User: A methionine sits between a glycine and a tryptophan on a helix of my target, a CZB domain-containing protein from Roseobacteraceae. I have a nanobody aimed at that site.

Target: MAHERTLDEIQKAIRAHGMWKLRLKTAISSGSSDATPEVVGCDHLCEFGKWLYDDTMPTEILNGKPYQVVKRLHAEFHQTAGEVLKNALDGNASKSKELLDGGFAEKSDKLVRALTLWKTELRNS

Starting nanobody: DVQLVESGGGLVHPGGSLRLSCAASGRTFSDYVFGWFRQAPGKDREFVAAIVVKYDVTYYADSVQGRFTISRDNDKNSVYLQMNSLKPEDTAVYYCAADRLPFSDLDFGVEAYWGRGTQVTVSS

Computed backbone of the complex, before any changes:
């Protein structure tokens, strides 16, 4: 039961954060976005972020290394996503694409790997 | 609201090709991001490809890049997945999904519309 909800949140996060490349690529191509770089850069406004900062999170999860690592990487992910979006909206498409393929891709890969590892650990516990 | 019907699955030898179709009915086709996902037995459902209809922006999973092509036909309200150079690893049930376009923190599994899936089997 507790692992089932946490596993579900992790799987949803992997899908959602994997889709950010498409969302940012769309903003670069169109020069527009419904969300601002400031909102995108916040790690507590997305659905996974709301779960991470939920006041009722069990202490055993809060104290675990996987949670702490994922929380940090998720924040870094959103910060780089906001930078990509800001450049896309400021007309700096070349810089935005460089960030998308560089720093953003690096943070995205690290976050997805950390989420996948956490999922595997929970399934084996 | 949109309803999705997949077709085109089947059995094919390694190296072969299949074309999957996803017919969409309901609200404005161009307001959606369409995606193909797949699930092999005992594995999690995984992303394959997506298209943002309004801007014609595509994105592919690394494992299918260069082999699969997502496209659309606005007149038929349909999305296609052309699968070439198929491998046994591509064996799965393939699902079409649709989610609304604004840029938000939604995923296909929460507020997306899903089809029933179509089986693809790549076997010697």
């Amino acid at each position: 039961m507790a692992h089932e909800r946490t596993l579900d949140e992790i799987q949803k996060a992997i899908r959602a954060h994997g889709m950010w490349k498409l969302r940012l690529k769309t903003a670069i191509s169109s020069g527009s976005s419904d969300a601002t770089p400031e909102v995108v850069g916040c790690d507590h406004l997305c659905e996974f972020g709301k779960w991470l900062y939920d006041d009722t999170m069990p202490t055993e999860i809060l104290n675990g290394k996987p949670y702490q690592v994922v929380k940090r990487l998720h924040a870094e992910f959103h910060q780089t996503a906001g930078e990509v979006l800001k450049n896309a909206l400021d007309g700096n498409a070349s810089k935005s694409k460089e960030l998308l393929d560089g720093g953003f891709a690096e943070k995205s890969d690290k976050l997805v790997r950390a989420l996948t590892l956490w999922k595997t650990e929970l399934r084996n516990s | 609201d949109v309803q999705l019907v997949e077709s085109g699955g089947g059995l094919v030898h390694p190296g072969g090709s299949l074309r999957l179709s996803c017919a969409a009915s309901g609200r404005t086709f161009s307001d959606y991001v369409f995606g193909w996902f797949r699930q092999a037995p005992g594995k999690d459902r995984e992303f394959v490809a997506a298209i943002v209809v309004k801007y014609d922006v595509t994105y592919y999973a690394d494992s299918v890049q260069g082999r699969f092509t997502i496209s659309r036909d606005n007149d038929k309200n349909s999305v296609y997945l052309q699968m070439n150079s198929l491998k046994p690893e591509d064996t799965a049930v393939y699902y079409c999904a649709a989610d609304r376009l604004p840029f938000s923190d939604l995923d296909f599994g929460v507020e997306a519309y899903w089809g029933r899936g179509t089986q693809v089997t790549v076997s010697s």

What does it touch?

Model: These structures and binding effects are model predictions, so experiments might show otherwise. Numbering runs sequentially along each chain, with no antibody scheme. The nanobody's F47 and F108 rest on that methionine, target M19. CDR2 lies along target K21 to S30, and framework D44 forms salt bridges with target K119 and R123.

User: In CDR3, F103 lies against target W20 and R23. What does F103N do?

Model: Predicted affinity falls sharply, and the design has no reliable pose. A small amide probably cannot cover the surface that the ring does.

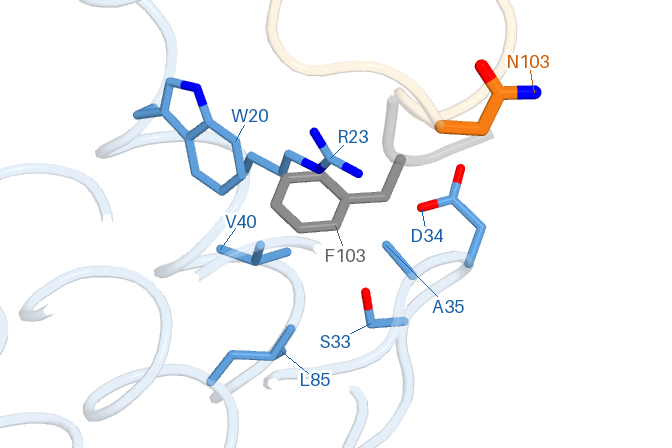
F103N near target W20 and R23, with the old side chain gray, the new one orange and target residues blue. Each close-up shows one of several predicted models, with close polar atoms joined by dashes; the text follows the consensus of the predictions, so the two can differ.

User: And F103D, beside the same tryptophan and arginine?

Model: Again predicted affinity falls steeply, with no dependable pose. Aspartate could pair with arginine in principle, but that apparently does not make up for the ring.

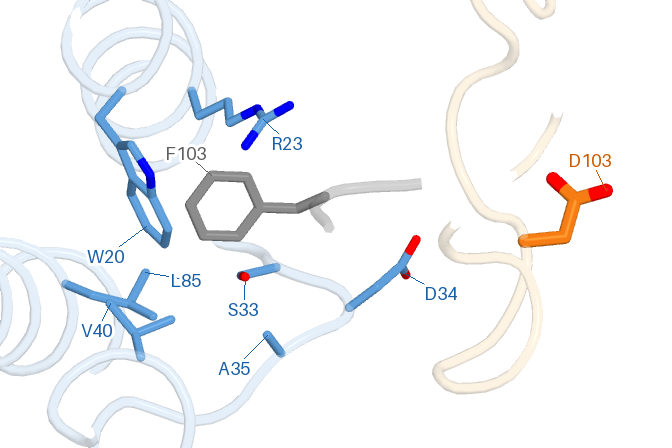
F103D laid onto the earlier pose, near target W20 and R23.

User: F108 rests on target M19. How does F108M fare?

Model: There is a large fall in predicted affinity, and the pose becomes uncertain. Methionine is also nonpolar, so the flat, rigid ring may be what matters.

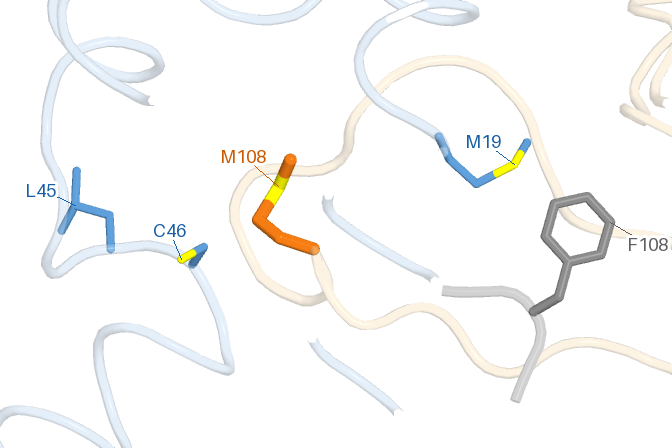
F108M laid onto the earlier pose, near target M19, L45 and C46.

User: E111 has no steady contact with the target. What about E111F?

Model: Predicted affinity rises, making this the running best. F111 settles on target M19, and aromatic rings suit methionine's polarizable sulfur, a likely reason for the gain. The loop also adjusts: F103 reaches target T26, L106 meets target L45, and D107 leaves target A16 to sit near the like-charged E47.

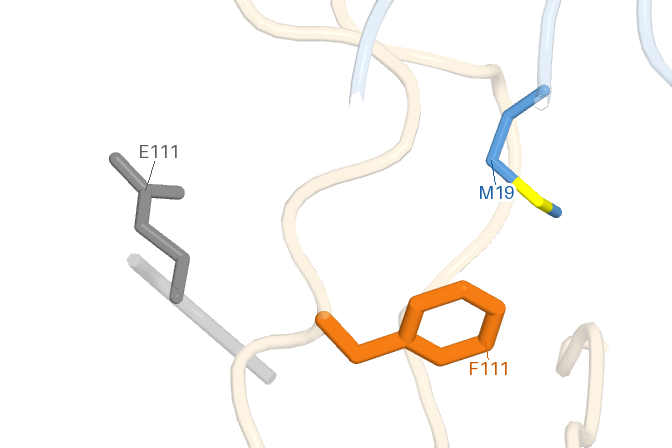
E111F and target M19, with the old binder laid onto the new pose.

User: With E111F kept, F103 contacts target R23 and T26. What does F103D do here?

Model: It brings a fall in predicted affinity. D103 lies against target D34, where the negative charges probably repel. Binder P102 loses its contact with D34, while L106 picks up target V40.

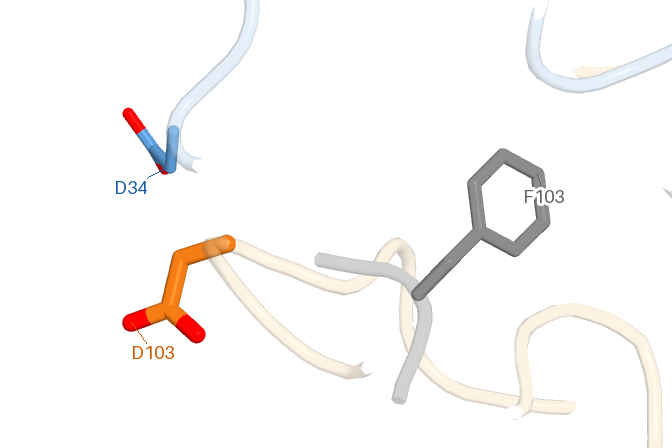
F103D and target D34, with the old binder laid onto the new pose.

User: L106 leans on target L45. What happens with L106G?

Model: Predicted affinity falls. Glycine only grazes target A16, so the likely cost is the lost hydrophobic contact between the leucines.

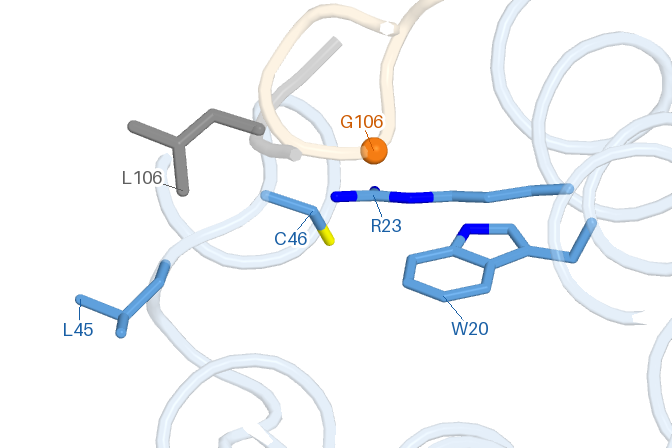
L106G near target W20, R23, L45 and C46.

User: In CDR2, Y55 covers target T26 and S30. And Y55E?

Model: The design falls below the running best in predicted affinity. E55 keeps T26 and hydrogen-bonds to target S29, and L106 reaches target W20. The S30 contact goes, though, and an exposed hydrogen bond may be worth less than a broad ring.

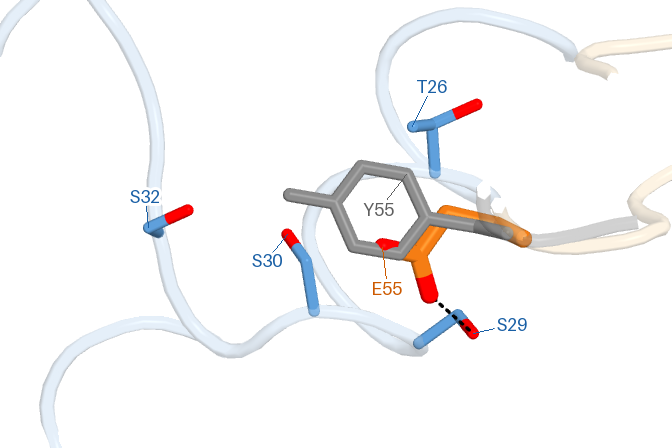
Y55E near target T26, S29 and S30.

User: What about F103I, where the ring meets target R23 and T26?

Model: Predicted affinity falls here too. Isoleucine merely brushes target R23 and D34, suggesting that its branched shape fits this surface poorly.

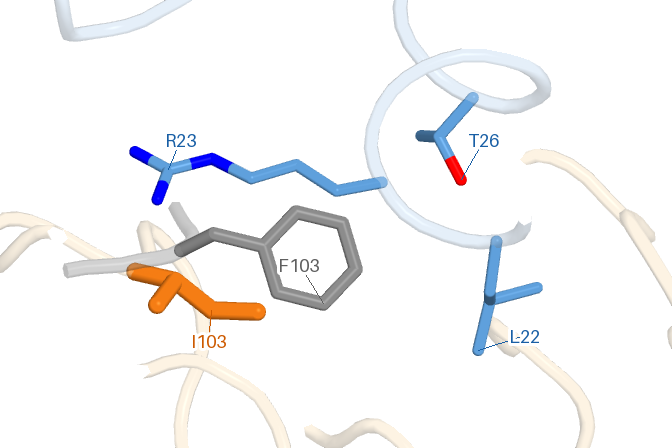
F103I near target L22, R23 and T26.

User: D105 now makes only light contact with target R23. What does D105G do?

Model: This replacement gives a rise in predicted affinity and joins E111F in the running best. G105 hydrogen-bonds to R23 through its backbone. Losing the side chain plausibly lets the loop come closer.

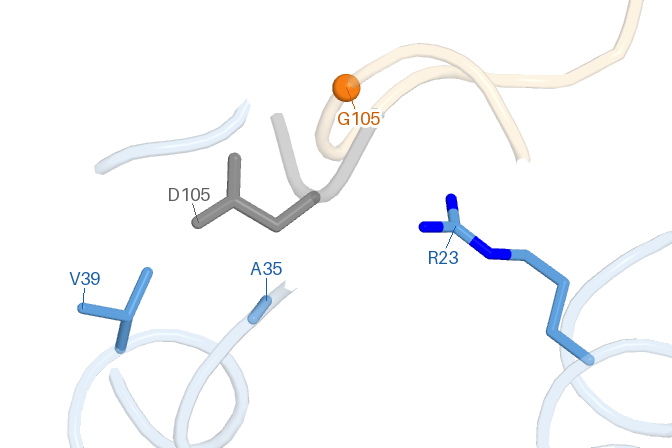
D105G near target R23, A35 and V39.

User: V52 sits against target L22. How about V52T?

Model: Predicted affinity falls a long way. T52 still touches L22 and adds target T26, while L106 reaches target V40, so the contacts do not explain it. One possibility is that burying a hydroxyl beside leucine is costly.

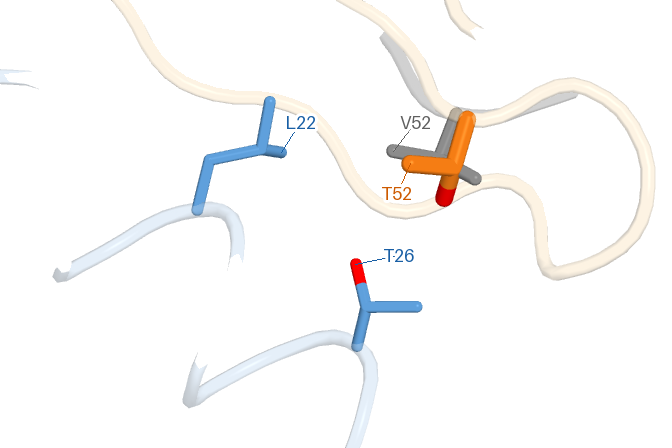
V52T near target L22 and T26.

User: P102 has no lasting target contact in the running best. What follows from P102S?

Model: Predicted affinity falls. S102 skims target D34, and the backbones of F103 and S104 hydrogen-bond to it, but F103 loses target L22. Proline may hold the loop in a shape that seats the ring.

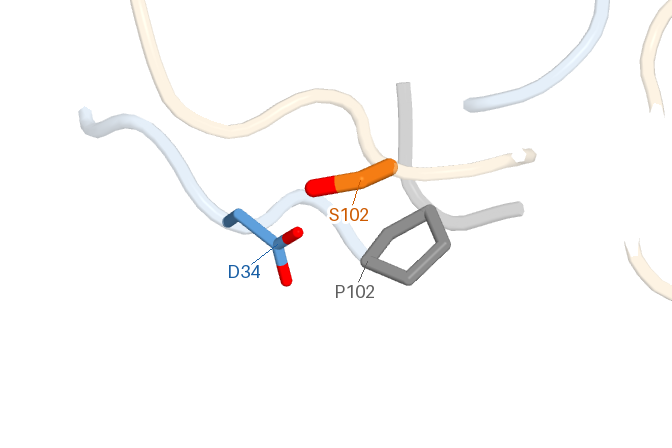
P102S near target D34.

User: L106 now nestles against target V39, L45 and C46. What does L106G do in this setting?

Model: The fall in predicted affinity is large this time. G106 makes no stable contact, and both G105 and F108 lose their hold on target R23. The leucine appears to anchor this stretch of CDR3.

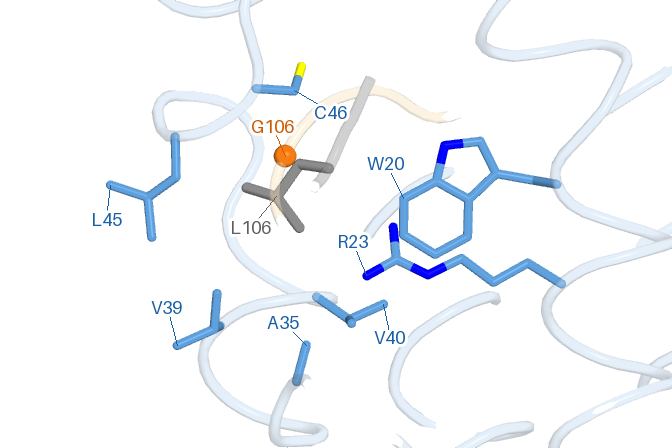
L106G near target R23, V39, L45 and C46.

User: Y59 lies along target K21 and L22. What about Y59L?

Model: Predicted affinity holds about level, and the running best keeps Y59. Leucine touches the same residues, although F108 loses target R23. A ring seems unnecessary here.

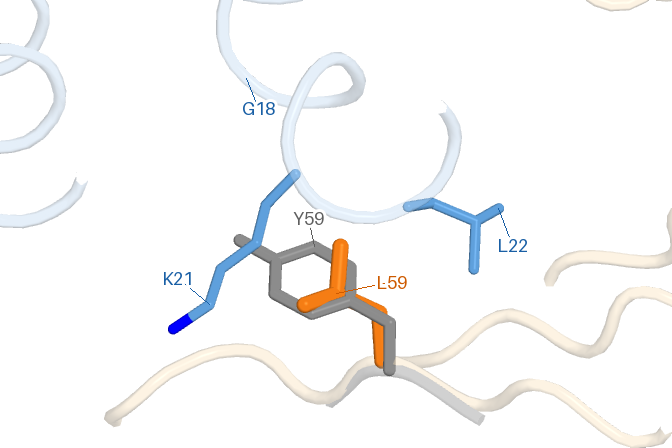
Y59L near target G18, K21 and L22.

User: G109 just brushes target R15, A16 and M19. And G109F?

Model: Predicted affinity falls. The new ring contacts target M19 and R23, and L106 gains target V40, but F103 loses target L22. The bulk probably nudges the loop out of place.

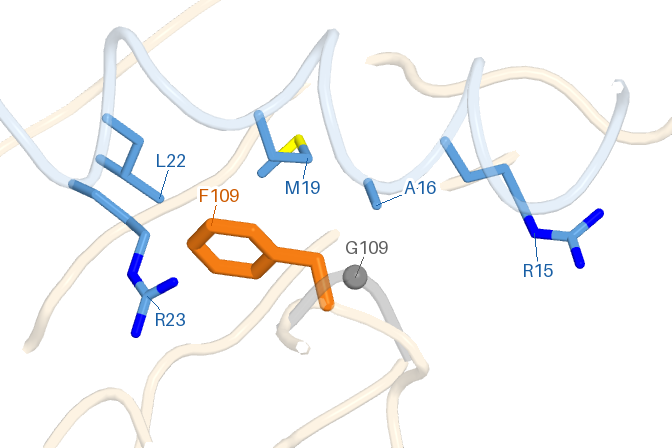
G109F near target M19, L22 and R23.

User: F103 spans target L22, R23 and T26 in the running best. How does F103L compare?

Model: It causes a steep fall in predicted affinity. L103 gives up those contacts for a backbone hydrogen bond to target D34, while F108 reaches L22. Being hydrophobic is apparently not enough.

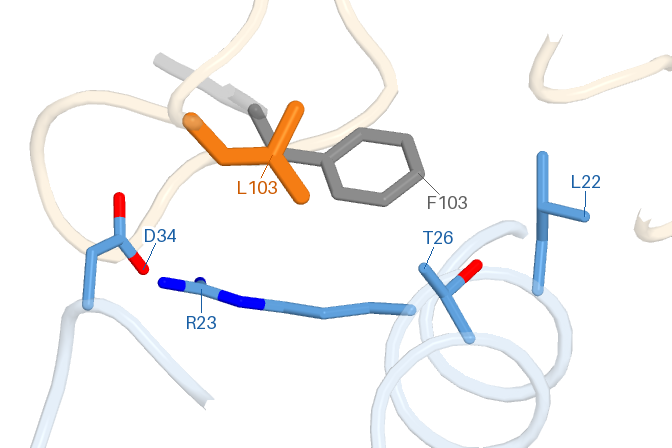
F103L near target L22, R23, T26 and D34.

User: What does Y59K do, where the tyrosine meets target K21 and L22?

Model: Predicted affinity barely moves, so the running best stands. K59 keeps L22 and hydrogen-bonds to the backbone of target G18, and Y55 gains target S29. Like leucine, lysine probably supplies enough hydrocarbon to cover L22.

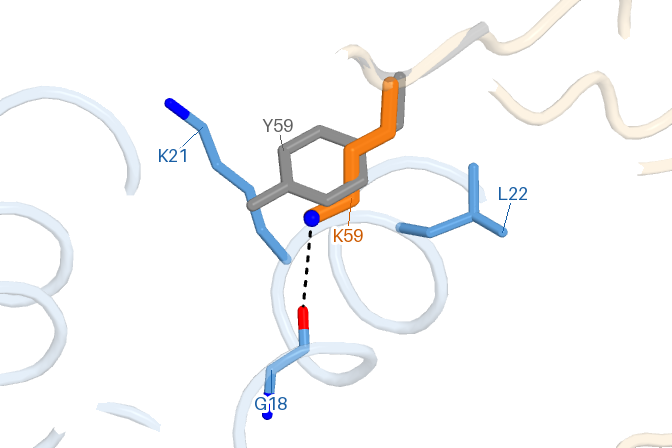
Y59K near target G18, K21 and L22.

User: And F103Y, for the ring on target L22, R23 and T26?

Model: Predicted affinity falls heavily. Y103 loses that packing and makes a backbone hydrogen bond to target D34. Even an added hydroxyl seems to spoil the fit, and together the variants suggest a spot closely matched to phenylalanine.

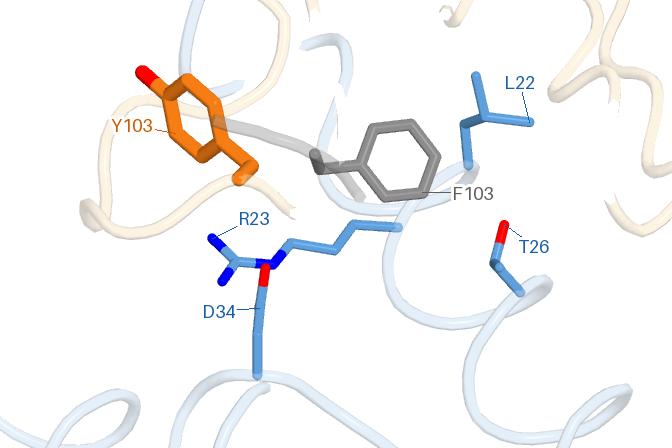
F103Y near target L22, R23, T26 and D34.

User: The backbone of G105 bonds to target R23. What about G105I?

Model: The result is a fall in predicted affinity. I105 contacts target W20 and V40, S104 takes over the backbone bond to R23, and D44 touches target Q11, but F108 loses R23. As with aspartate, a side chain here seems to hinder the loop's approach.

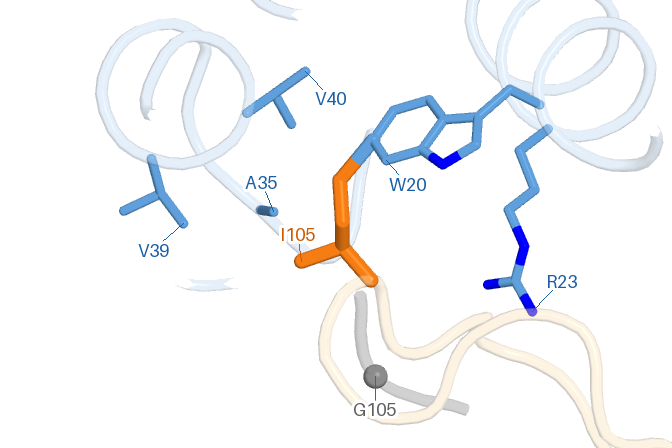
G105I near target W20, R23 and V40.

User: Which design is best overall?

Model: The one carrying E111F and D105G. Its predicted affinity is far above the start's, though the modelled interface is only moderately confident.

Best design: DVQLVESGGGLVHPGGSLRLSCAASGRTFSDYVFGWFRQAPGKDREFVAAIVVKYDVTYYADSVQGRFTISRDNDKNSVYLQMNSLKPEDTAVYYCAADRLPFSGLDFGVFAYWGRGTQVTVSS

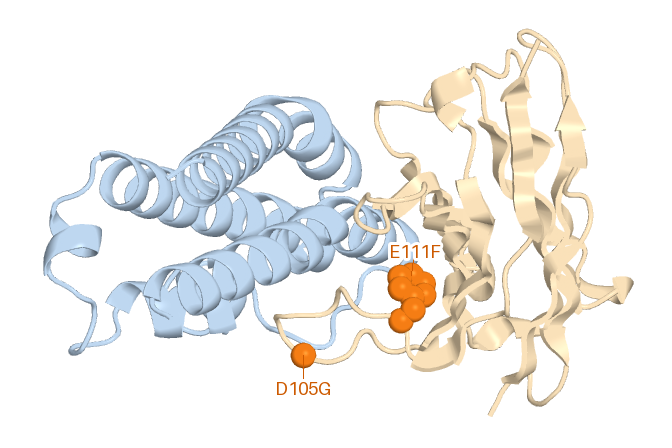
The final complex, with the target pale blue, the binder pale orange and side chains that differ from the start as orange spheres.

User: What does this target want from a binder?

Model: The predictions favor aromatic rings around target M19, supplied by F108 and F111 alongside the untested F47. They favor phenylalanine specifically at binder position 103, across target L22, R23 and T26, and leucine at 106 against target V39, L45 and C46. In CDR2, nonpolar V52 suits target L22 and the Y55 ring suits target T26 and S30, while position 59 tolerates leucine or lysine.

Loop shape appears to matter too: the predictions favor proline at 102, glycine at 109, and glycine at 105 with its backbone bonded to target R23. They argue against bulk at those glycines, an acid beside target D34, a hydroxyl at binder position 52, and trading close nonpolar packing for extra hydrogen bonds.